# Side-chain requirements for a minibinder against a GRAM domain-containing protein

The starting design is a helical minibinder of 92 residues that rests mainly through its third helix on the target, a GRAM domain-containing protein from a Chloroflexota bacterium.

Target sequence: MVGVNQEIRGVALGPGERVLDKAQATLGLLGGGDLYLTSQRLIWVGALQFLPSTPSWFVPGWRVVVALPSVDGIYDQGSVLLVVEATGAHYEFGLRRWFIPQRRLAQQWAAAVDKARQVAIQSKSGPE

Starting design: MLKLLEKFLEEIEEAEDMESLQKLYDILFKLYIKVLKKYLKAQERKAKEGPSPEILKEIAELKEQMDNITLLMDYAIDKYLEAKKRKEAENN

The predicted pose of the binder on its target:
Amino acid sequence: MVGVNQEIRGVALGPGERVLDKAQATLGLLGGGDLYLTSQRLIWVGALQFLPSTPSWFVPGWRVVVALPSVDGIYDQGSVLLVVEATGAHYEFGLRRWFIPQRRLAQQWAAAVDKARQVAIQSKSGPE
Amino acid sequence: MLKLLEKFLEEIEEAEDMESLQKLYDILFKLYIKVLKKYLKAQERKAKEGPSPEILKEIAELKEQMDNITLLMDYAIDKYLEAKKRKEAENN
């Protein structure tokens, strides 16, 4: 097994970072995209600004990266996963299965993100 | 609008080649721009005339349409990139 990092639509994964889950999610005015939960981060990638006709060097689409240790609060509000960083920044991910908002999925993701966050914090606070 | 978007979902699901997926993405992008223009005009009317139940409902409906269209565009991108990987593997 090679120690080569994987990437998510142009976002390189760090050493030992693994993708834990993926869901369709909207993010405000940035529209629809995919939300990834990894062992270290939440990564949202959007559909806009991607131009298939210029794939090799095109300007990347919208991307939002939230490090799990920086998360201060995680809440499910209906089908919305609300994530709050210690800085006060917040993100309202509208979890969906195509055209149908998903309340149960938001509840499941809130729990999964919290668990991954706690694991990420424990790994980071080990002996240096 | 929803029936049309469900048809696009089926077409994206069945498409396997880059050319078909690029065409579907381009059609959806044009539709997105059309809805975006309506959304921006509705926001202008809200700013000039103040919020009303009617204009707020219109804005919410247009936002939902934009969300649905961009979710389909994202799916087309994902399948396009999968098709690209398959084509590159066949050439090696």

All structures and effects described here come from computation rather than experiment.

Helix 3 crosses the target's strands at T26, G32, G33 and R96, and brings the binder's D74 and D78 up to target R9 and D34. Helices 1 and 3 together meet the target's aromatic loop residues W98 and F99, while Y32 of helix 2 lies against target L48. Each variant is made from the working design, the best so far, and compared with it.

## The flanks of the interface

It would seem that L81H leaves predicted affinity for the target lower. Neither leucine nor histidine at this position, late in helix 3, keeps a steady hold on the target, so the contacts do not explain the loss.

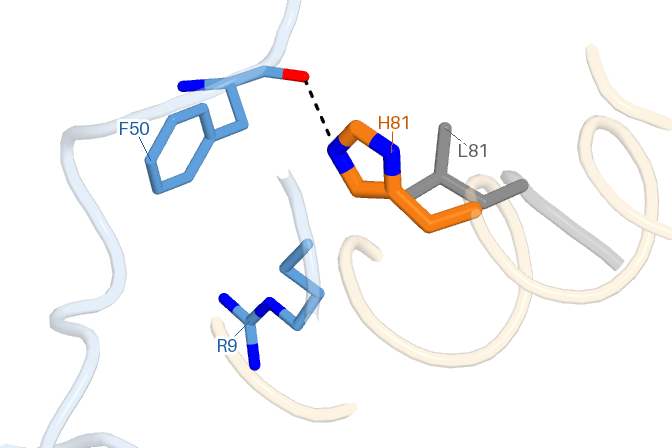
L81H near target R9 and F50, with the old side chain in gray, the new one in orange and target residues in blue. These views use one predicted model apiece and draw its polar contacts as dashes; the text counts only contacts that most of the models share.

With L5A, the binder likely ranks below the working design. L5, in helix 1, lies against target F99, a contact that alanine cannot maintain. Binder I77 gains contact with target R9, but apparently this does not repay the lost hydrophobic cover on the ring.

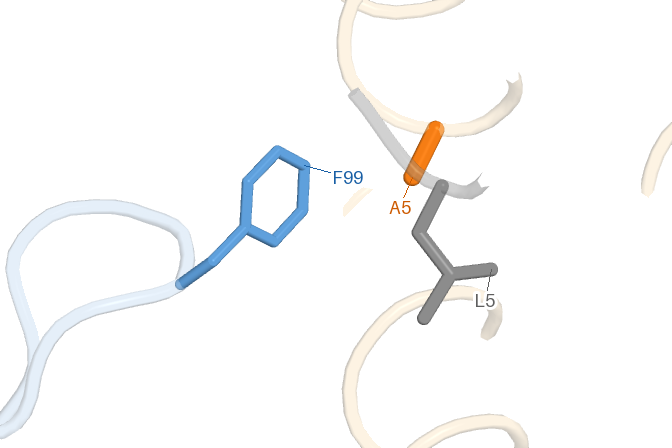
L5A beside target F99.

Engineered into the working design, the L21N mutation is predicted to tighten binding. This helix 2 position has no persistent target contact before or after. Binder I77 reaches target R9, but it also does so in L5A, so the cause of the gain remains unclear. L21N is carried forward.

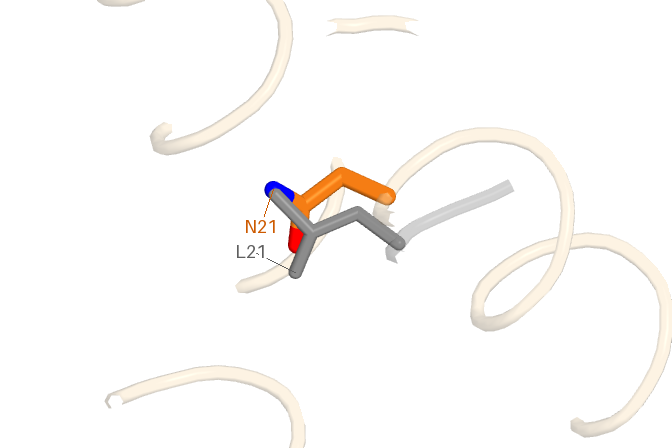
L21N, with no target residue close enough to be drawn.

For the binder carrying K84R, the modelled association is on par with the working design. The exchange conserves a positive charge late in helix 3, where neither side chain steadily engages the target. Lysine stays.

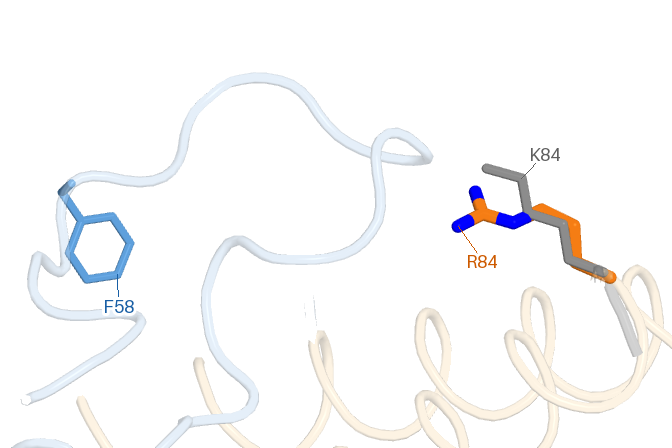
K84R with target F58.

## The polar contacts and the proline loop

It would seem that D74N leaves predicted affinity higher. In helix 3, D74 forms a salt bridge with target R9 but sits close to the like charge of target D34. Asparagine, similar in size but neutral, hydrogen-bonds to both, while keeping the backbone hydrogen bond to target R9 and the packing against target G33. Elsewhere, binder L71 gains contact with that glycine, and binder D78 loses its salt bridge to target K22. Turning a repulsion into a hydrogen bond plausibly outweighs the lost ion pairs, and D74N joins L21N in the working design.

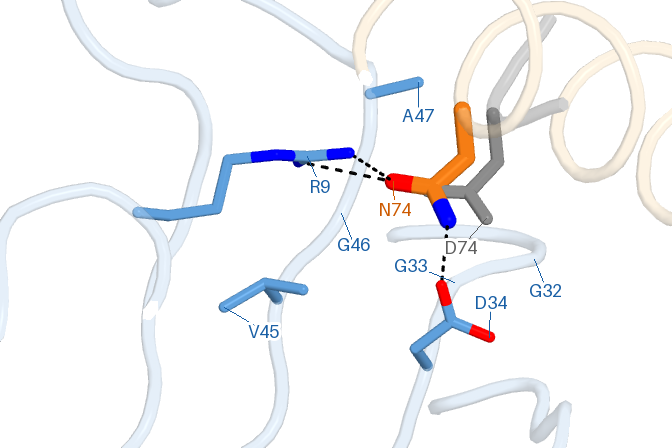
D74N among target R9, G32, G33, D34, V45, G46 and A47.

With F29E, the binder likely ranks alongside the working design. The helix 2 phenylalanine rests on target P52 and P55, whereas glutamate only grazes the former. Aromatic rings often pair well with proline, but this pairing appears dispensable. With no gain from the change, F29 stays.

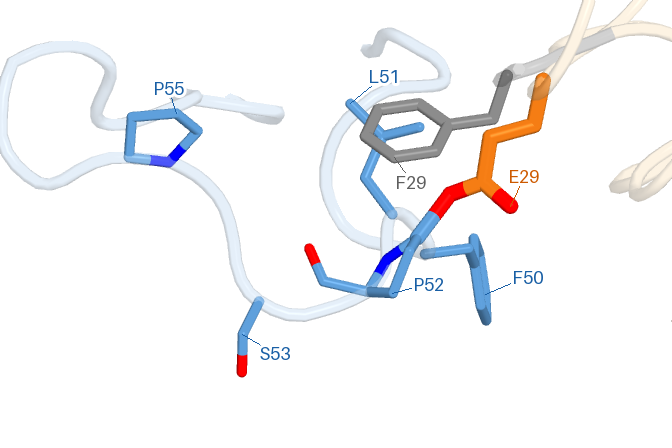
F29E facing target F50, L51, P52, S53 and P55.

Introduced into helix 3, the E64D mutation is expected to preserve binding. The shorter acid still forms the salt bridge with target R96. Binder Q22 also settles against target S56 and hydrogen-bonds to its backbone, without a net benefit, and the mutation is not kept.

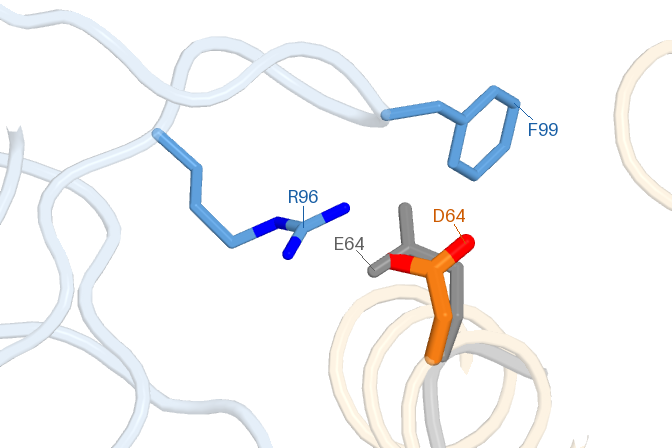
E64D with target R96 and F99.

## The strand face and the aromatic loop

For the binder carrying L71N, the computed association is disfavored relative to the working design. From the middle of helix 3, L71 covers target G32, G33, R96 and W98. Asparagine trades this packing for a hydrogen bond to the backbone of target W98, and the salt bridge from binder D78 to target K22 returns. Glycines leave the face of a strand open, and a nonpolar side chain probably fills that space better than an amide that must shed water to enter it.

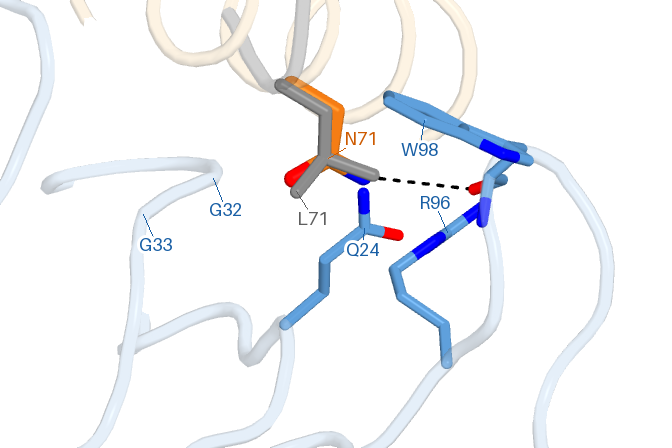
L71N among target Q24, G32, G33, R96 and W98.

It would seem that L72N, at the next position, lowers predicted affinity. Asparagine touches target F99 as leucine does, but binder L2 and L5 lose that ring, and binder L9 loses target W98. A new salt bridge from binder D67 to target R96 and contacts from binder L71 to target T26 and F99 do not compensate. L72 may therefore help hold helix 1 against the aromatic loop.

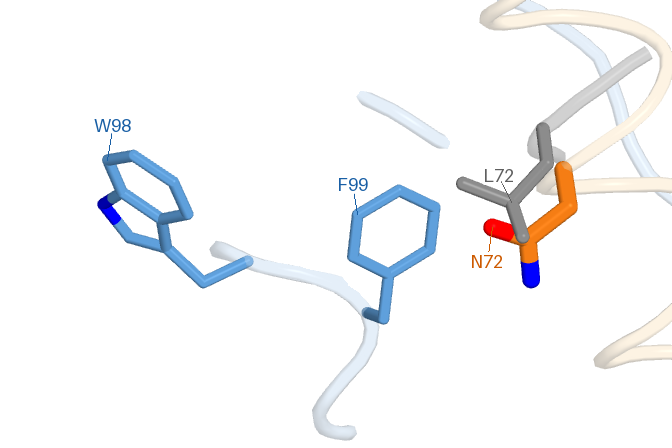
L72N beside target W98 and F99.

With L72F, the binder likely ranks far below the working design. Phenylalanine keeps contact with target F99 and adds target W98, while binder T70, L71 and D78 gain contacts with target G32, Q24 and K22, respectively. These additions do not explain so large a loss, although the rigid ring may crowd the site. Together with L72N, the result suggests that both the shape and the nonpolar character of leucine matter.

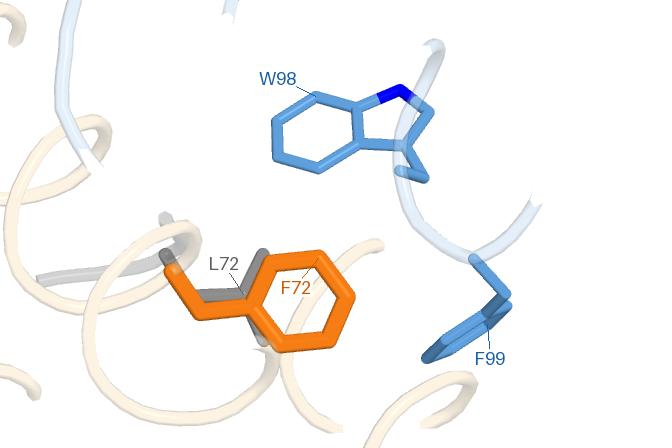
L72F beside target W98 and F99.

Engineered into the working design, the D67L mutation is predicted to loosen binding. Leucine keeps this helix 3 position against target T26 and adds target G31, and binder D78 regains its salt bridge to target K22. However, binder K63 loses its hydrogen bond to the backbone of target G28, and binder Y39 and L71 part from target L29 and G33, respectively. The bulkier side chain may disturb how its neighbors sit.

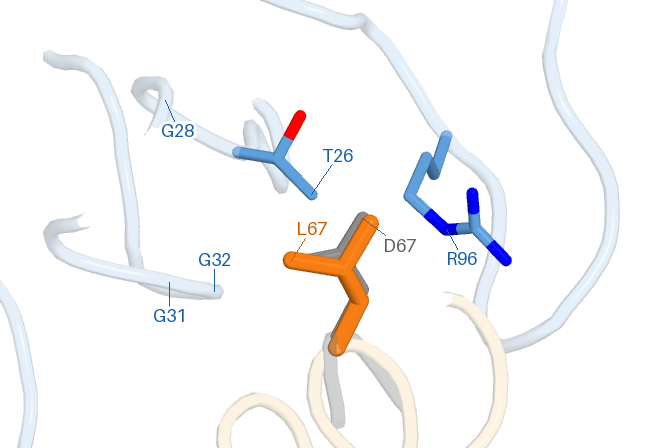
D67L among target T26, G28, G31, G32 and R96.

## The surrounding rim

For the binder carrying E6D, the predicted association is about equal to that of the working design. E6 of helix 1 leans on target F99, which the shorter aspartate scarcely reaches. This contact seems to matter less than that of the neighboring binder L5. E6 is retained.

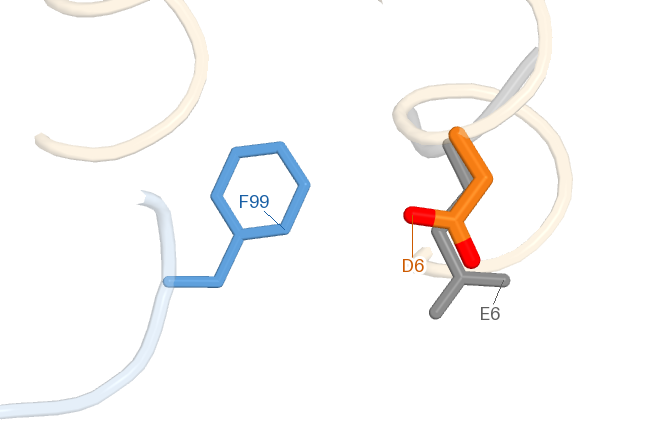
E6D beside target F99.

It would seem that Y80M leaves predicted affinity where it was. Methionine takes over the tyrosine's contact with target W57, late in helix 3, while binder L71 slips from target G33. An aromatic side chain appears unnecessary here, though the mutation is not adopted.

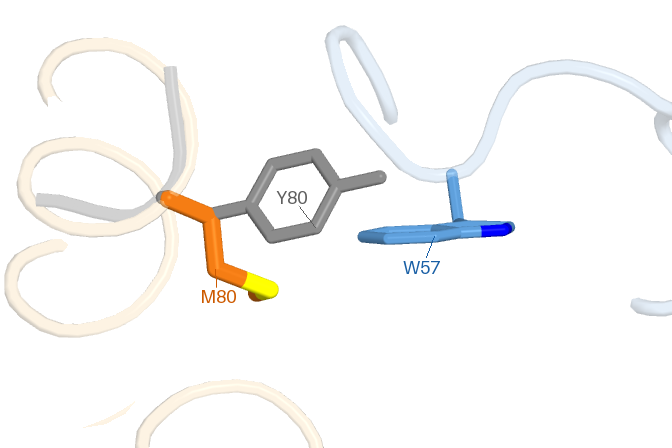
Y80M beside target W57.

With N68G, the binder likely ranks level with the working design. N68 of helix 3 hydrogen-bonds to target R96 and rests against target F99. Glycine loses the bond and only brushes the ring, while binder L71 gains contact with target Q24. The amide seems expendable, but removing it brings no advantage, and it stays.

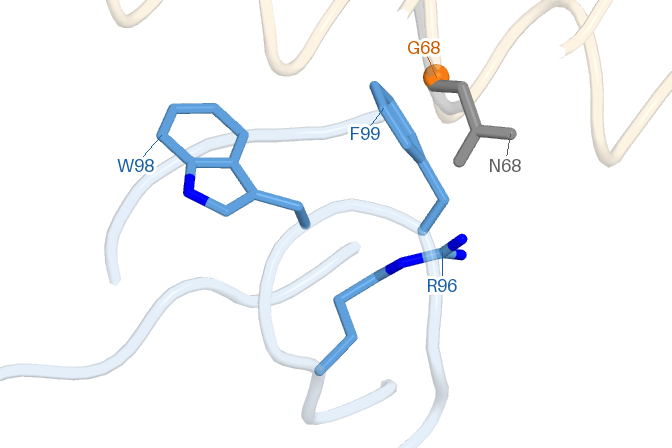
N68G with target R96, W98 and F99.

Built into the working design, the Y80E mutation is expected to preserve binding. Glutamate gives up steady contact with target W57, suggesting that even the packing shared by tyrosine and methionine contributes little. Y80 remains.

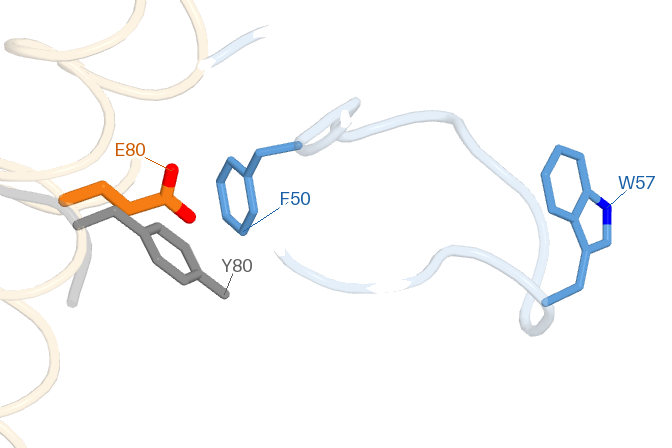
Y80E with target F50 and W57.

For the binder carrying E64R, the modelled association is on par with the working design. Reversing the charge removes the salt bridge with target R96, and arginine finds no lasting partner on the target. Since E64D keeps the bridge and fares about the same, this ion pair probably adds little. Glutamate is retained.

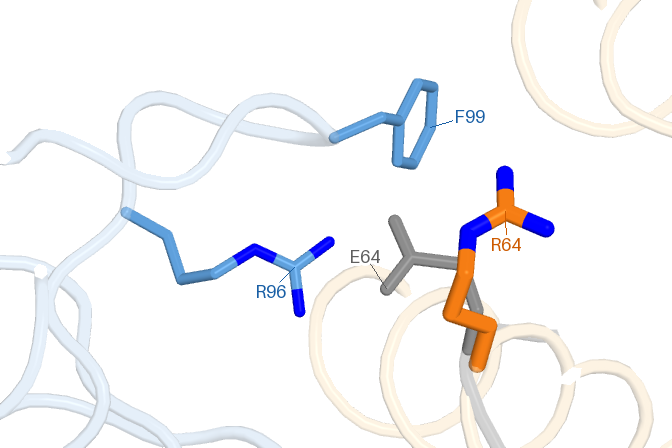
E64R with target R96 and F99.

It would seem that K63F leaves predicted affinity essentially unchanged. The helix 3 lysine hydrogen-bonds to the backbone of target G28 and lies along target L29. Phenylalanine cannot form that bond but rests against both residues, while binder L71 loses contact with target G33. Nonpolar packing may stand in for the hydrogen bond, and the mutation is not carried forward.

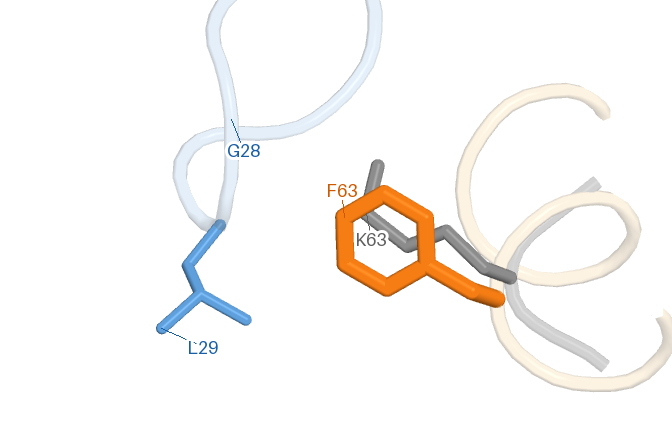
K63F beside target G28 and L29.

## The interface as a whole

The best design is L21N/D74N, which is predicted to rank far above the starting design as a binder.

Final design: MLKLLEKFLEEIEEAEDMESNQKLYDILFKLYIKVLKKYLKAQERKAKEGPSPEILKEIAELKEQMDNITLLMNYAIDKYLEAKKRKEAENN

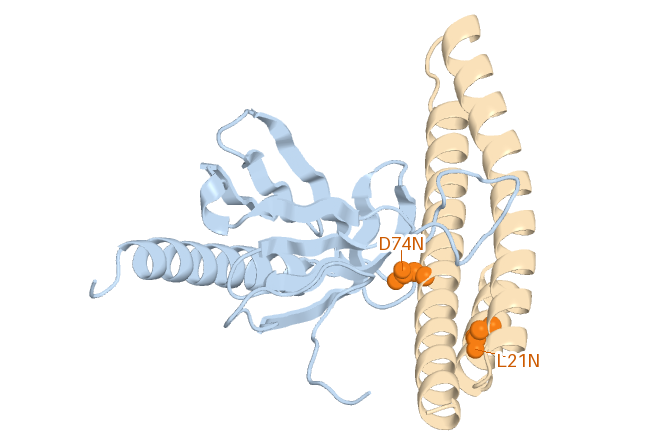
The final complex, with the target in pale blue, the binder in pale orange and the side chains introduced by L21N/D74N as orange spheres.

The predictions favor a binder that meets the target's glycine-rich strand and aromatic loop with leucines. Binder L71 covers target G32, G33, R96 and W98, while binder L5 and L72 lie against target F99. Beside this nonpolar patch, they favor a neutral amide at binder position 74, able to hydrogen-bond to both target R9 and D34. They also prefer aspartate to leucine at position 67 and, for reasons the contacts do not reveal, asparagine to leucine at 21 and leucine to histidine at 81. Binder positions 6, 29, 63, 64, 68, 80 and 84 tolerate the single mutations tried. At the main contacts, the choices to avoid are truncation to alanine at position 5, a polar amide at 71 or 72, an acid at 74 beside target D34 and, above all, the bulky ring of phenylalanine at 72.